The target is the type I-E CRISPR-associated protein Cas6/Cse3/CasE from Actinomycetes.

Target sequence: MYLTRMYLNPARRGTAFLLASPQRMHAAVLSSFPPDSDLVTDEGRVLWRVDRDGPKATLFVSSPVPPDLTHVVEQAGWPAADNGWQTADTSRFMSRLSDGQRWRFRLTANPTYLKKPDNQDDGPVRWKPTAHVTLGFQEAWLQEKSKRLGFQITNNSLDVPSLAIVNRKKISFDRRTDSGSHRVSLAMATYDGELEVTDRDELQYALGHGIGRAKGYGCGLMTLAAP

Starting minibinder sequence: MKKFMKKMEKMFKKIEKLVKKGLLNEKQFDKKADKFEKKLDKKLDKVMAKYEKHKDDGNEEIAQEAKDFKNFAIQQKWEMYFLLMLVNS

The two are predicted to dock like this:
Amino acid sequence: MYLTRMYLNPARRGTAFLLASPQRMHAAVLSSFPPDSDLVTDEGRVLWRVDRDGPKATLFVSSPVPPDLTHVVEQAGWPAADNGWQTADTSRFMSRLSDGQRWRFRLTANPTYLKKPDNQDDGPVRWKPTAHVTLGFQEAWLQEKSKRLGFQITNNSLDVPSLAIVNRKKISFDRRTDSGSHRVSLAMATYDGELEVTDRDELQYALGHGIGRAKGYGCGLMTLAAP
Amino acid sequence: MKKFMKKMEKMFKKIEKLVKKGLLNEKQFDKKADKFEKKLDKKLDKVMAKYEKHKDDGNEEIAQEAKDFKNFAIQQKWEMYFLLMLVNS
Repeated sequence: MYLTRMYLNPARRGTAFLLASPQRMHAAVLSSFPPDSDLVTDEGRVLWRVDRDGPKATLFVSSPVPPDLTHVVEQAGWPAADNGWQTADTSRFMSRLSDGQRWRFRLTANPTYLKKPDNQDDGPVRWKPTAHVTLGFQEAWLQEKSKRLGFQITNNSLDVPSLAIVNRKKISFDRRTDSGSHRVSLAMATYDGELEVTDRDELQYALGHGIGRAKGYGCGLMTLAAP
Repeated sequence: MKKFMKKMEKMFKKIEKLVKKGLLNEKQFDKKADKFEKKLDKKLDKVMAKYEKHKDDGNEEIAQEAKDFKNFAIQQKWEMYFLLMLVNS
């Protein structure tokens, strides 16, 4: 798996265009790969996330093959710069993951629960994904999710989970189906926290394949840092 | 605060330049990264201690400064971790 970093130019109209729509950013990211590329493998799939720090915006892409971001740099970067983006091979890092290790993490995700529709008939119940919109439910969602993802969120010195939601965003857009156009809303939360590795193979799988829903909208990419 | 952030950005850029030129092995990188992160953490501890002391005063400038520096520090740590992946590439 490869991890790519590209700084977005905040002064460009192309940057504003891409940041205004996760679908536009997703299309730009996918266009960075040759049409015949294997974008879903046993190691993972294409994931992306945009991190913001004031006026600074950084695109991260995790992928089975290195992207060519030339078109994205021409639209939303610094085309005259020598380094429009940087790509790292994460294979050695992944091979060094071990149970009991501690890492800081960041994740942007779409926490959901299944809800019974109000007008459901007497037939089989058709549960639908519904966004968690409260801070407490969004935190509990990740703690529960982690049990099957090879990590646990660690406690701080006050016996409180080292987990914070540092950004919350709701996006709305129309999605075309055979039955017409539907309004879709996604509630996204960005988590910062500390984890302990409980199963390195499950965590490696989660890092490559992503966590939760809405992976095409910039959700599911977890990144690690030293504690 | 802004002066400290600029100092840290210059230090980061020097480390990044060495990594891009292939001039650091993993041990040499770890030593530089550890110094960088210790300095960052020491300042973060001071900023957060000031926030905790004054959090009930309604001082929005102290609260905003703490939020801004925490975000800066966290972003610098992810940037440093990306450089580690480049060293290992």

All structures and outcomes here are computed predictions, and none has been confirmed by experiment.

In round 1, the L83Y variant is modelled to bind less favorably than the starting design. L83, on binder helix 3, only grazes target R5, and with tyrosine there the binder cannot be placed reliably. The larger ring may not fit, though the old contact is too faint to explain the loss. The start remains the working design.

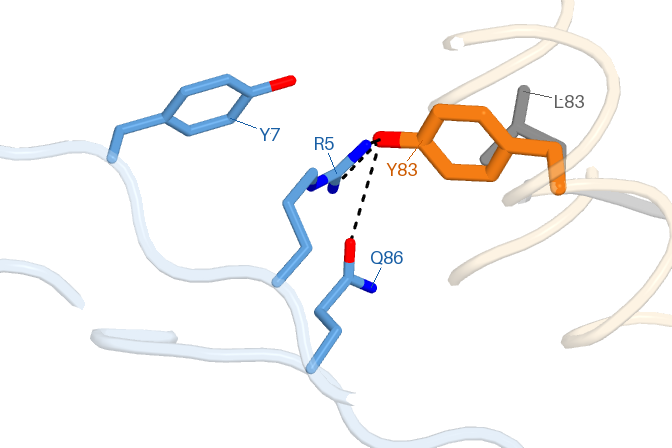
L83Y near target R5, Y7 and Q86, with the old side chain in gray, the new one in orange and target residues in blue. Throughout, dashed lines are the polar contacts of just the one model drawn; the text goes by what most predictions agree on, which may be fewer bonds.

With F72R in place in round 2, the binder is predicted to hold the target about as well as the working design does. Phenylalanine and arginine alike only brush target D53 from helix 3, so the added positive charge yields no salt bridge. Binder W78 and Y81 pick up contacts to no evident benefit, and F72 stays.

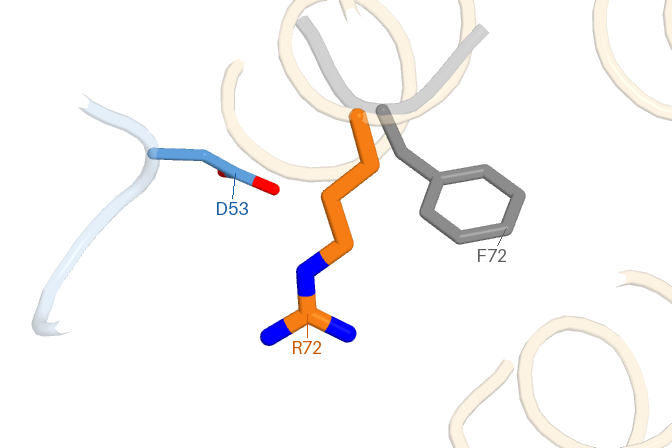
F72R beside target D53.

Round 3, Y81N: predicted binding improves over the working design. The helix 3 tyrosine lies against target F93, W103, L224 and A225. Asparagine gives up the aromatic neighbors, keeps L224 and A225, and hydrogen bonds to the L224 backbone, while binder M85 loses touch with target T90. The backbone bond may be worth more than the ring's broad contact. Y81N is carried forward.

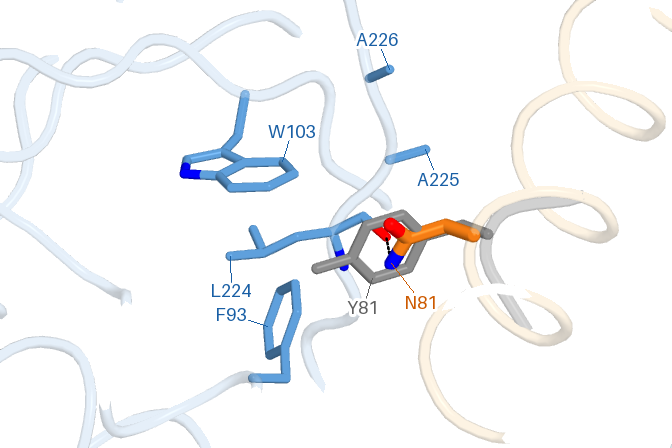
Y81N with target F93, W103, L224 and A225.

In round 4 the binder is altered by F82D, and its predicted grip loosens greatly. F82 reaches from helix 3 to the target's strand residues L3, T4, R5, Q86 and A88, whereas the aspartate variant has no dependable docked position. A short, charged side chain probably cannot cover this surface and is costly to strip of water. F82 is retained.

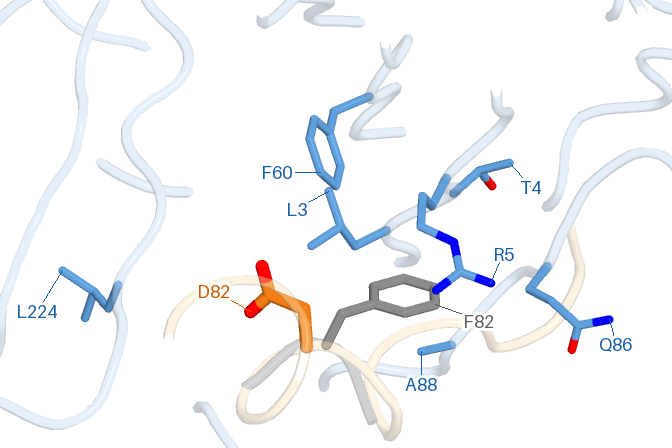
F82D laid onto the earlier design's pose, with target L3, T4, R5, Q86 and A88.

If E37D and F82K go ahead together, as in round 5, the working design is predicted to remain by far the better binder. E37, on binder helix 2, only skims target A226, while F82 has its broad seat on the strands. The variant settles into no trustworthy pose. Losing the ring again is the likelier cause, although the substitutions are not separated. Neither is kept.

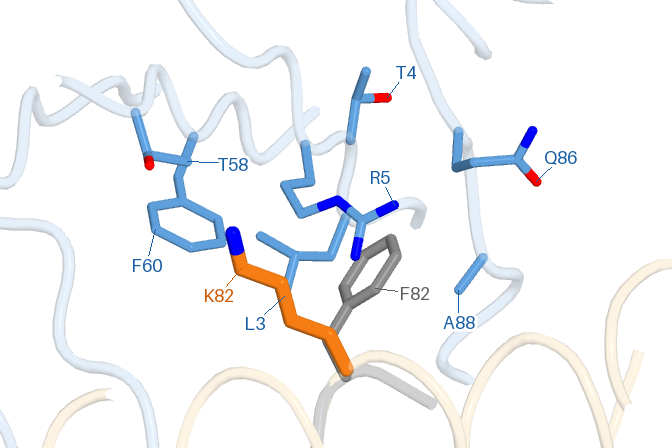
F82K laid onto the earlier design's pose, with target L3, R5, F60 and Q86.

Round 6 pairs F72I with L86M and is expected to weaken binding. On helix 3, I72 loses the faint contact with target D53, and M86 rests on target Q86 where leucine rests on A88. Binder N81 also stops packing against target L224, as does binder M85 against target L3. These shifts may explain the decline, but neither substitution can be blamed alone. Both are dropped.

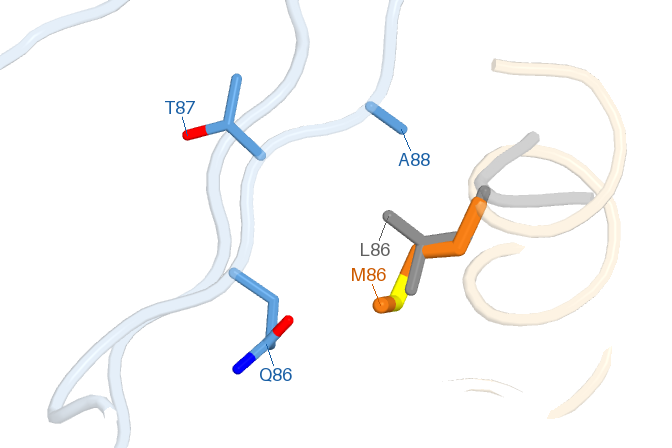
L86M with target Q86, T87 and A88.

In the modelled complex of round 7, the variant carrying I74E and M85I binds more favorably than the working design. On helix 3, I74 hardly reaches target R104, R106 and D192, whereas glutamate forms a salt bridge with R104, at the price of sitting near the like charge of D192. Along the same helix, I85 keeps target F93 and trades L3 for A88 and T90. Either the charge pairing or the repacking could be responsible, and both substitutions are carried forward.

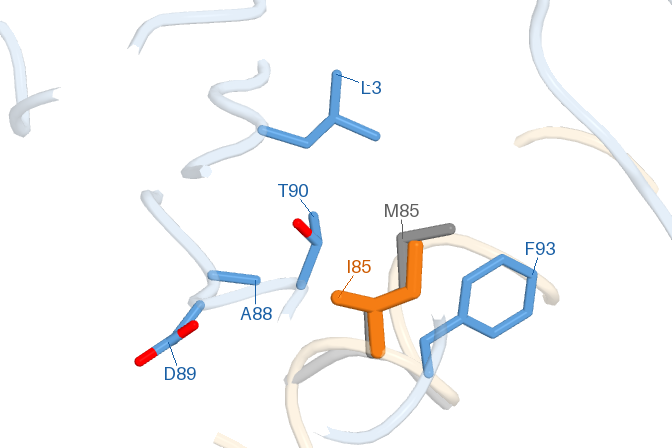
M85I with target L3, A88, T90 and F93.

With K20L in place in round 8, the binder is predicted to bind better. The lysine on helix 1 puts a positive charge near target R5, while leucine is neutral and leans on target Q86. Relief of repulsion and the new packing plausibly outweigh the loss of binder Q75's hydrogen bond to target R106 and binder L86's contact with target Q86. K20L joins the working design.

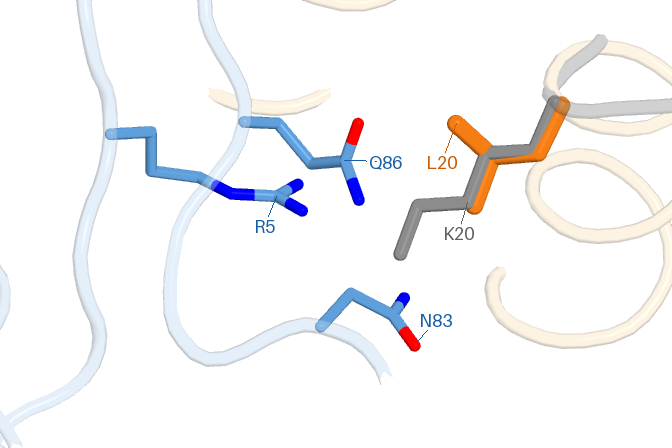
K20L with target R5, N83 and Q86.

Round 9, E9K: computed binding deteriorates relative to the working design. E9, on binder helix 1, forms a salt bridge with target K56, and lysine finds no lasting partner. Reversing the charge removes an attraction and probably turns the side chain away from the target's lysine. E9 stays.

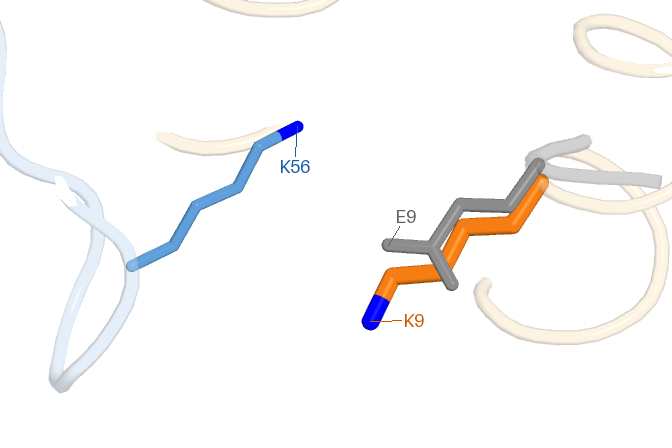
E9K beside target K56.

Round 10 alters the binder by S89R, which loosens its modelled grip. The serine at the binder's C terminus hydrogen bonds to the backbone of target D89. Arginine loses that bond and merely grazes target R92, itself positive, while binder N81 loses its packing against target L224. A small polar side chain seems better suited to reaching the backbone here, and S89 is retained.

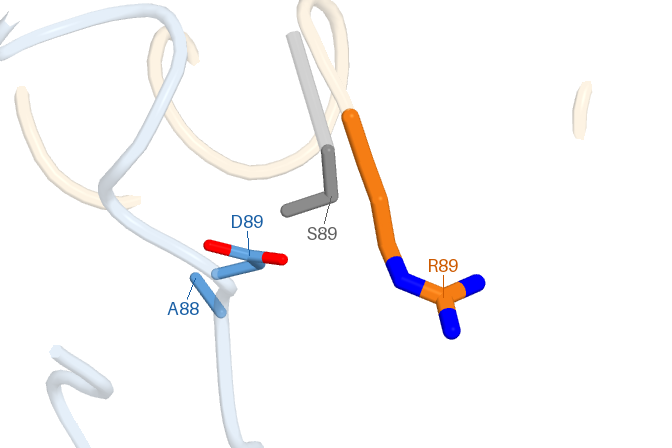
S89R with target A88 and D89.

If I85M goes ahead, as in round 11, the variant is predicted to roughly match the working design. The restored methionine touches target L3 and F93 instead of A88, T90 and F93, and binder N88 loses a hydrogen bond to target R96. Either hydrophobic side chain appears to serve, which points to I74E as the likelier source of the gain in round 7. I85 stays.

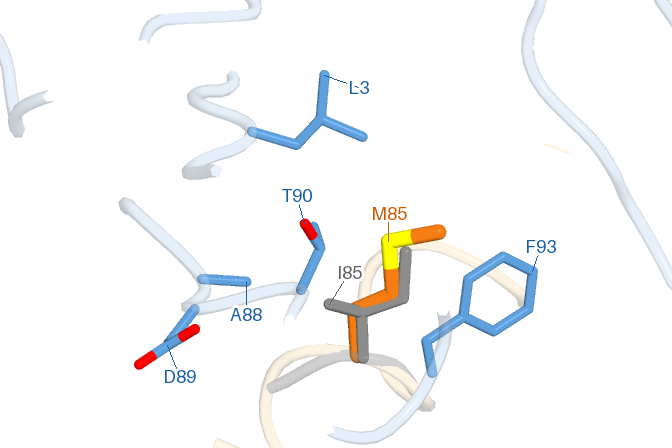
I85M with target L3, A88, T90 and F93.

In round 12, E79N is expected to weaken binding. The helix 3 glutamate forms a salt bridge with target R5, and both hydrogen bonds to and lies against target Y7. The shorter, neutral asparagine makes only glancing contact with target Y7, T58 and F60. New hydrogen bonds from binder E16 to target Y7 and from binder Q75 to target R106 apparently cannot make up the loss. E79 is kept.

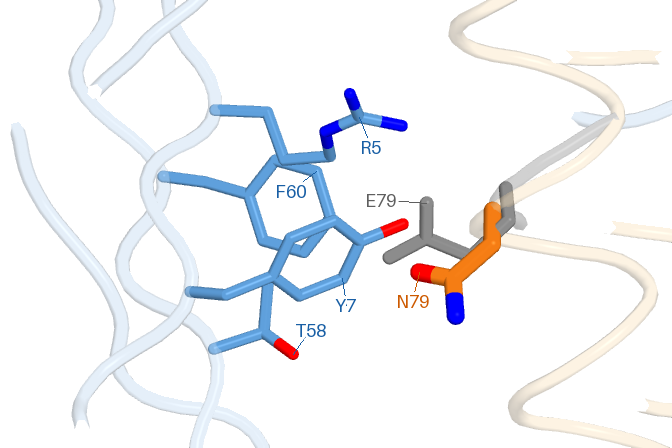
E79N with target R5, Y7, T58 and F60.

In the modelled complex of round 13, the W78I variant binds far more favorably than the working design. The helix 3 tryptophan spreads over target R104, F105, R106, L224 and A225, while isoleucine sits against F60 and R106. Nearby, binder E74 now packs against target R104 and D192, binder N71 switches its hydrogen bond from target D53 to R106, and binder K77 is no longer close to the like charge of target R104. The smaller side chain may let this stretch of helix settle better, despite touching less of the target itself. W78I is carried forward.

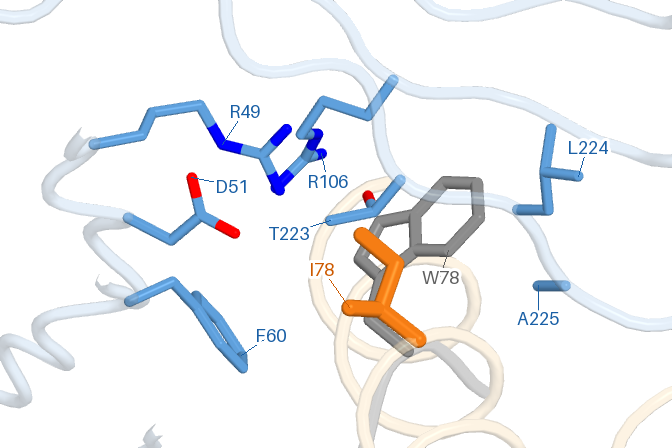
W78I with target F60, R106, L224 and A225.

With E74Q and N88L in place in round 14, predicted binding is about the same. Q74 replaces the salt bridge with hydrogen bonds to target R104, D192 and the F105 backbone, and avoids the repulsion from D192. At the end of helix 3, L88 keeps a backbone hydrogen bond with target R92 but exchanges the bond to R96 for packing against F93 and R96. Each trade may be even, or one may offset the other. Neither is adopted.

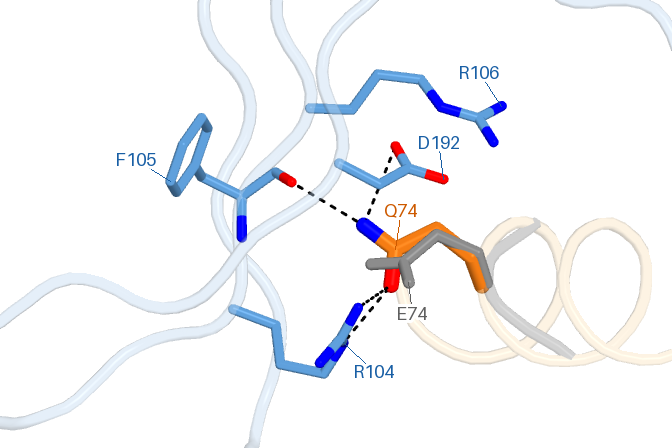
E74Q with target R104, F105, R106 and D192.

Round 15, E26D: computed binding holds about steady. Both acids form a salt bridge from binder helix 2 to target R96, so the pairing seems to tolerate a shorter side chain. E26 stays.

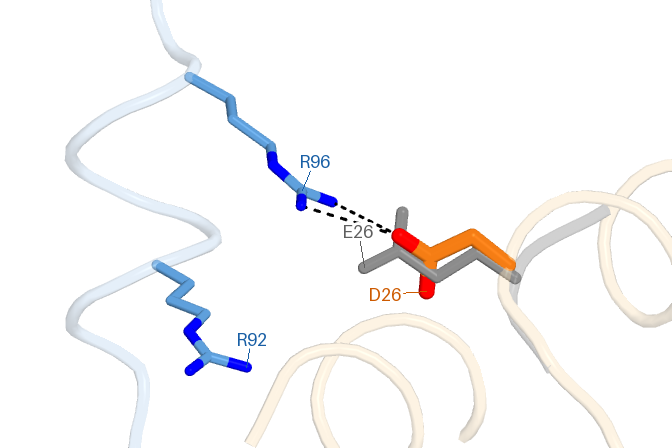
E26D with target R92 and R96.

The best design of the series is that of round 13, carrying K20L, I74E, W78I, Y81N and M85I. It is predicted to bind far better than the start, and its interface is modelled with confidence.

Final sequence: MKKFMKKMEKMFKKIEKLVLKGLLNEKQFDKKADKFEKKLDKKLDKVMAKYEKHKDDGNEEIAQEAKDFKNFAEQQKIEMNFLLILVNS

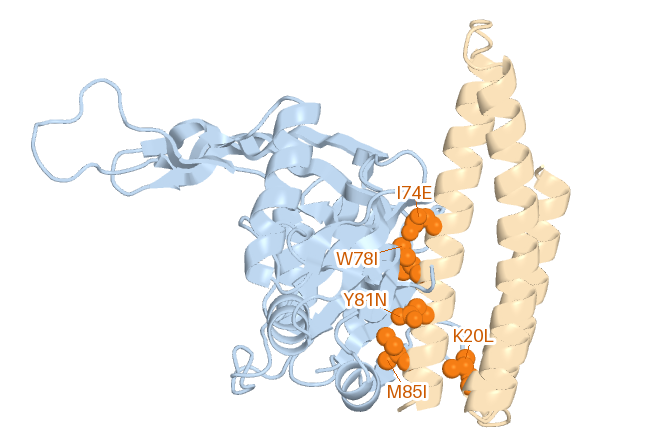
The whole final complex, with the target in pale blue, the binder in pale orange and side chains that differ from the start as orange spheres.

Against this target, the predictions favor an interface carried by binder helix 3. They favor phenylalanine at binder position 82, over the target strands around L3 and Q86, and compact isoleucine rather than tryptophan at 78, against target F60 and R106. Position 85 accepts isoleucine or methionine beside target F93, and on helix 1 leucine is preferred to lysine at 20.

Around these hydrophobic contacts, the predictions favor matched polar partners: binder E79 for target R5 and Y7, binder E9 for target K56, and the small side chains of binder N81 and S89 for the target backbone at L224 and D89. Binder position 74 appears to suit glutamate, or perhaps glutamine, facing target R104, and either acid serves at binder position 26 opposite target R96.

The binder changes to avoid, as modelled, are a charged residue in place of F82, lysine facing target K56 or R5, asparagine at 79, and the bulkier tyrosine at 83 or arginine at 89.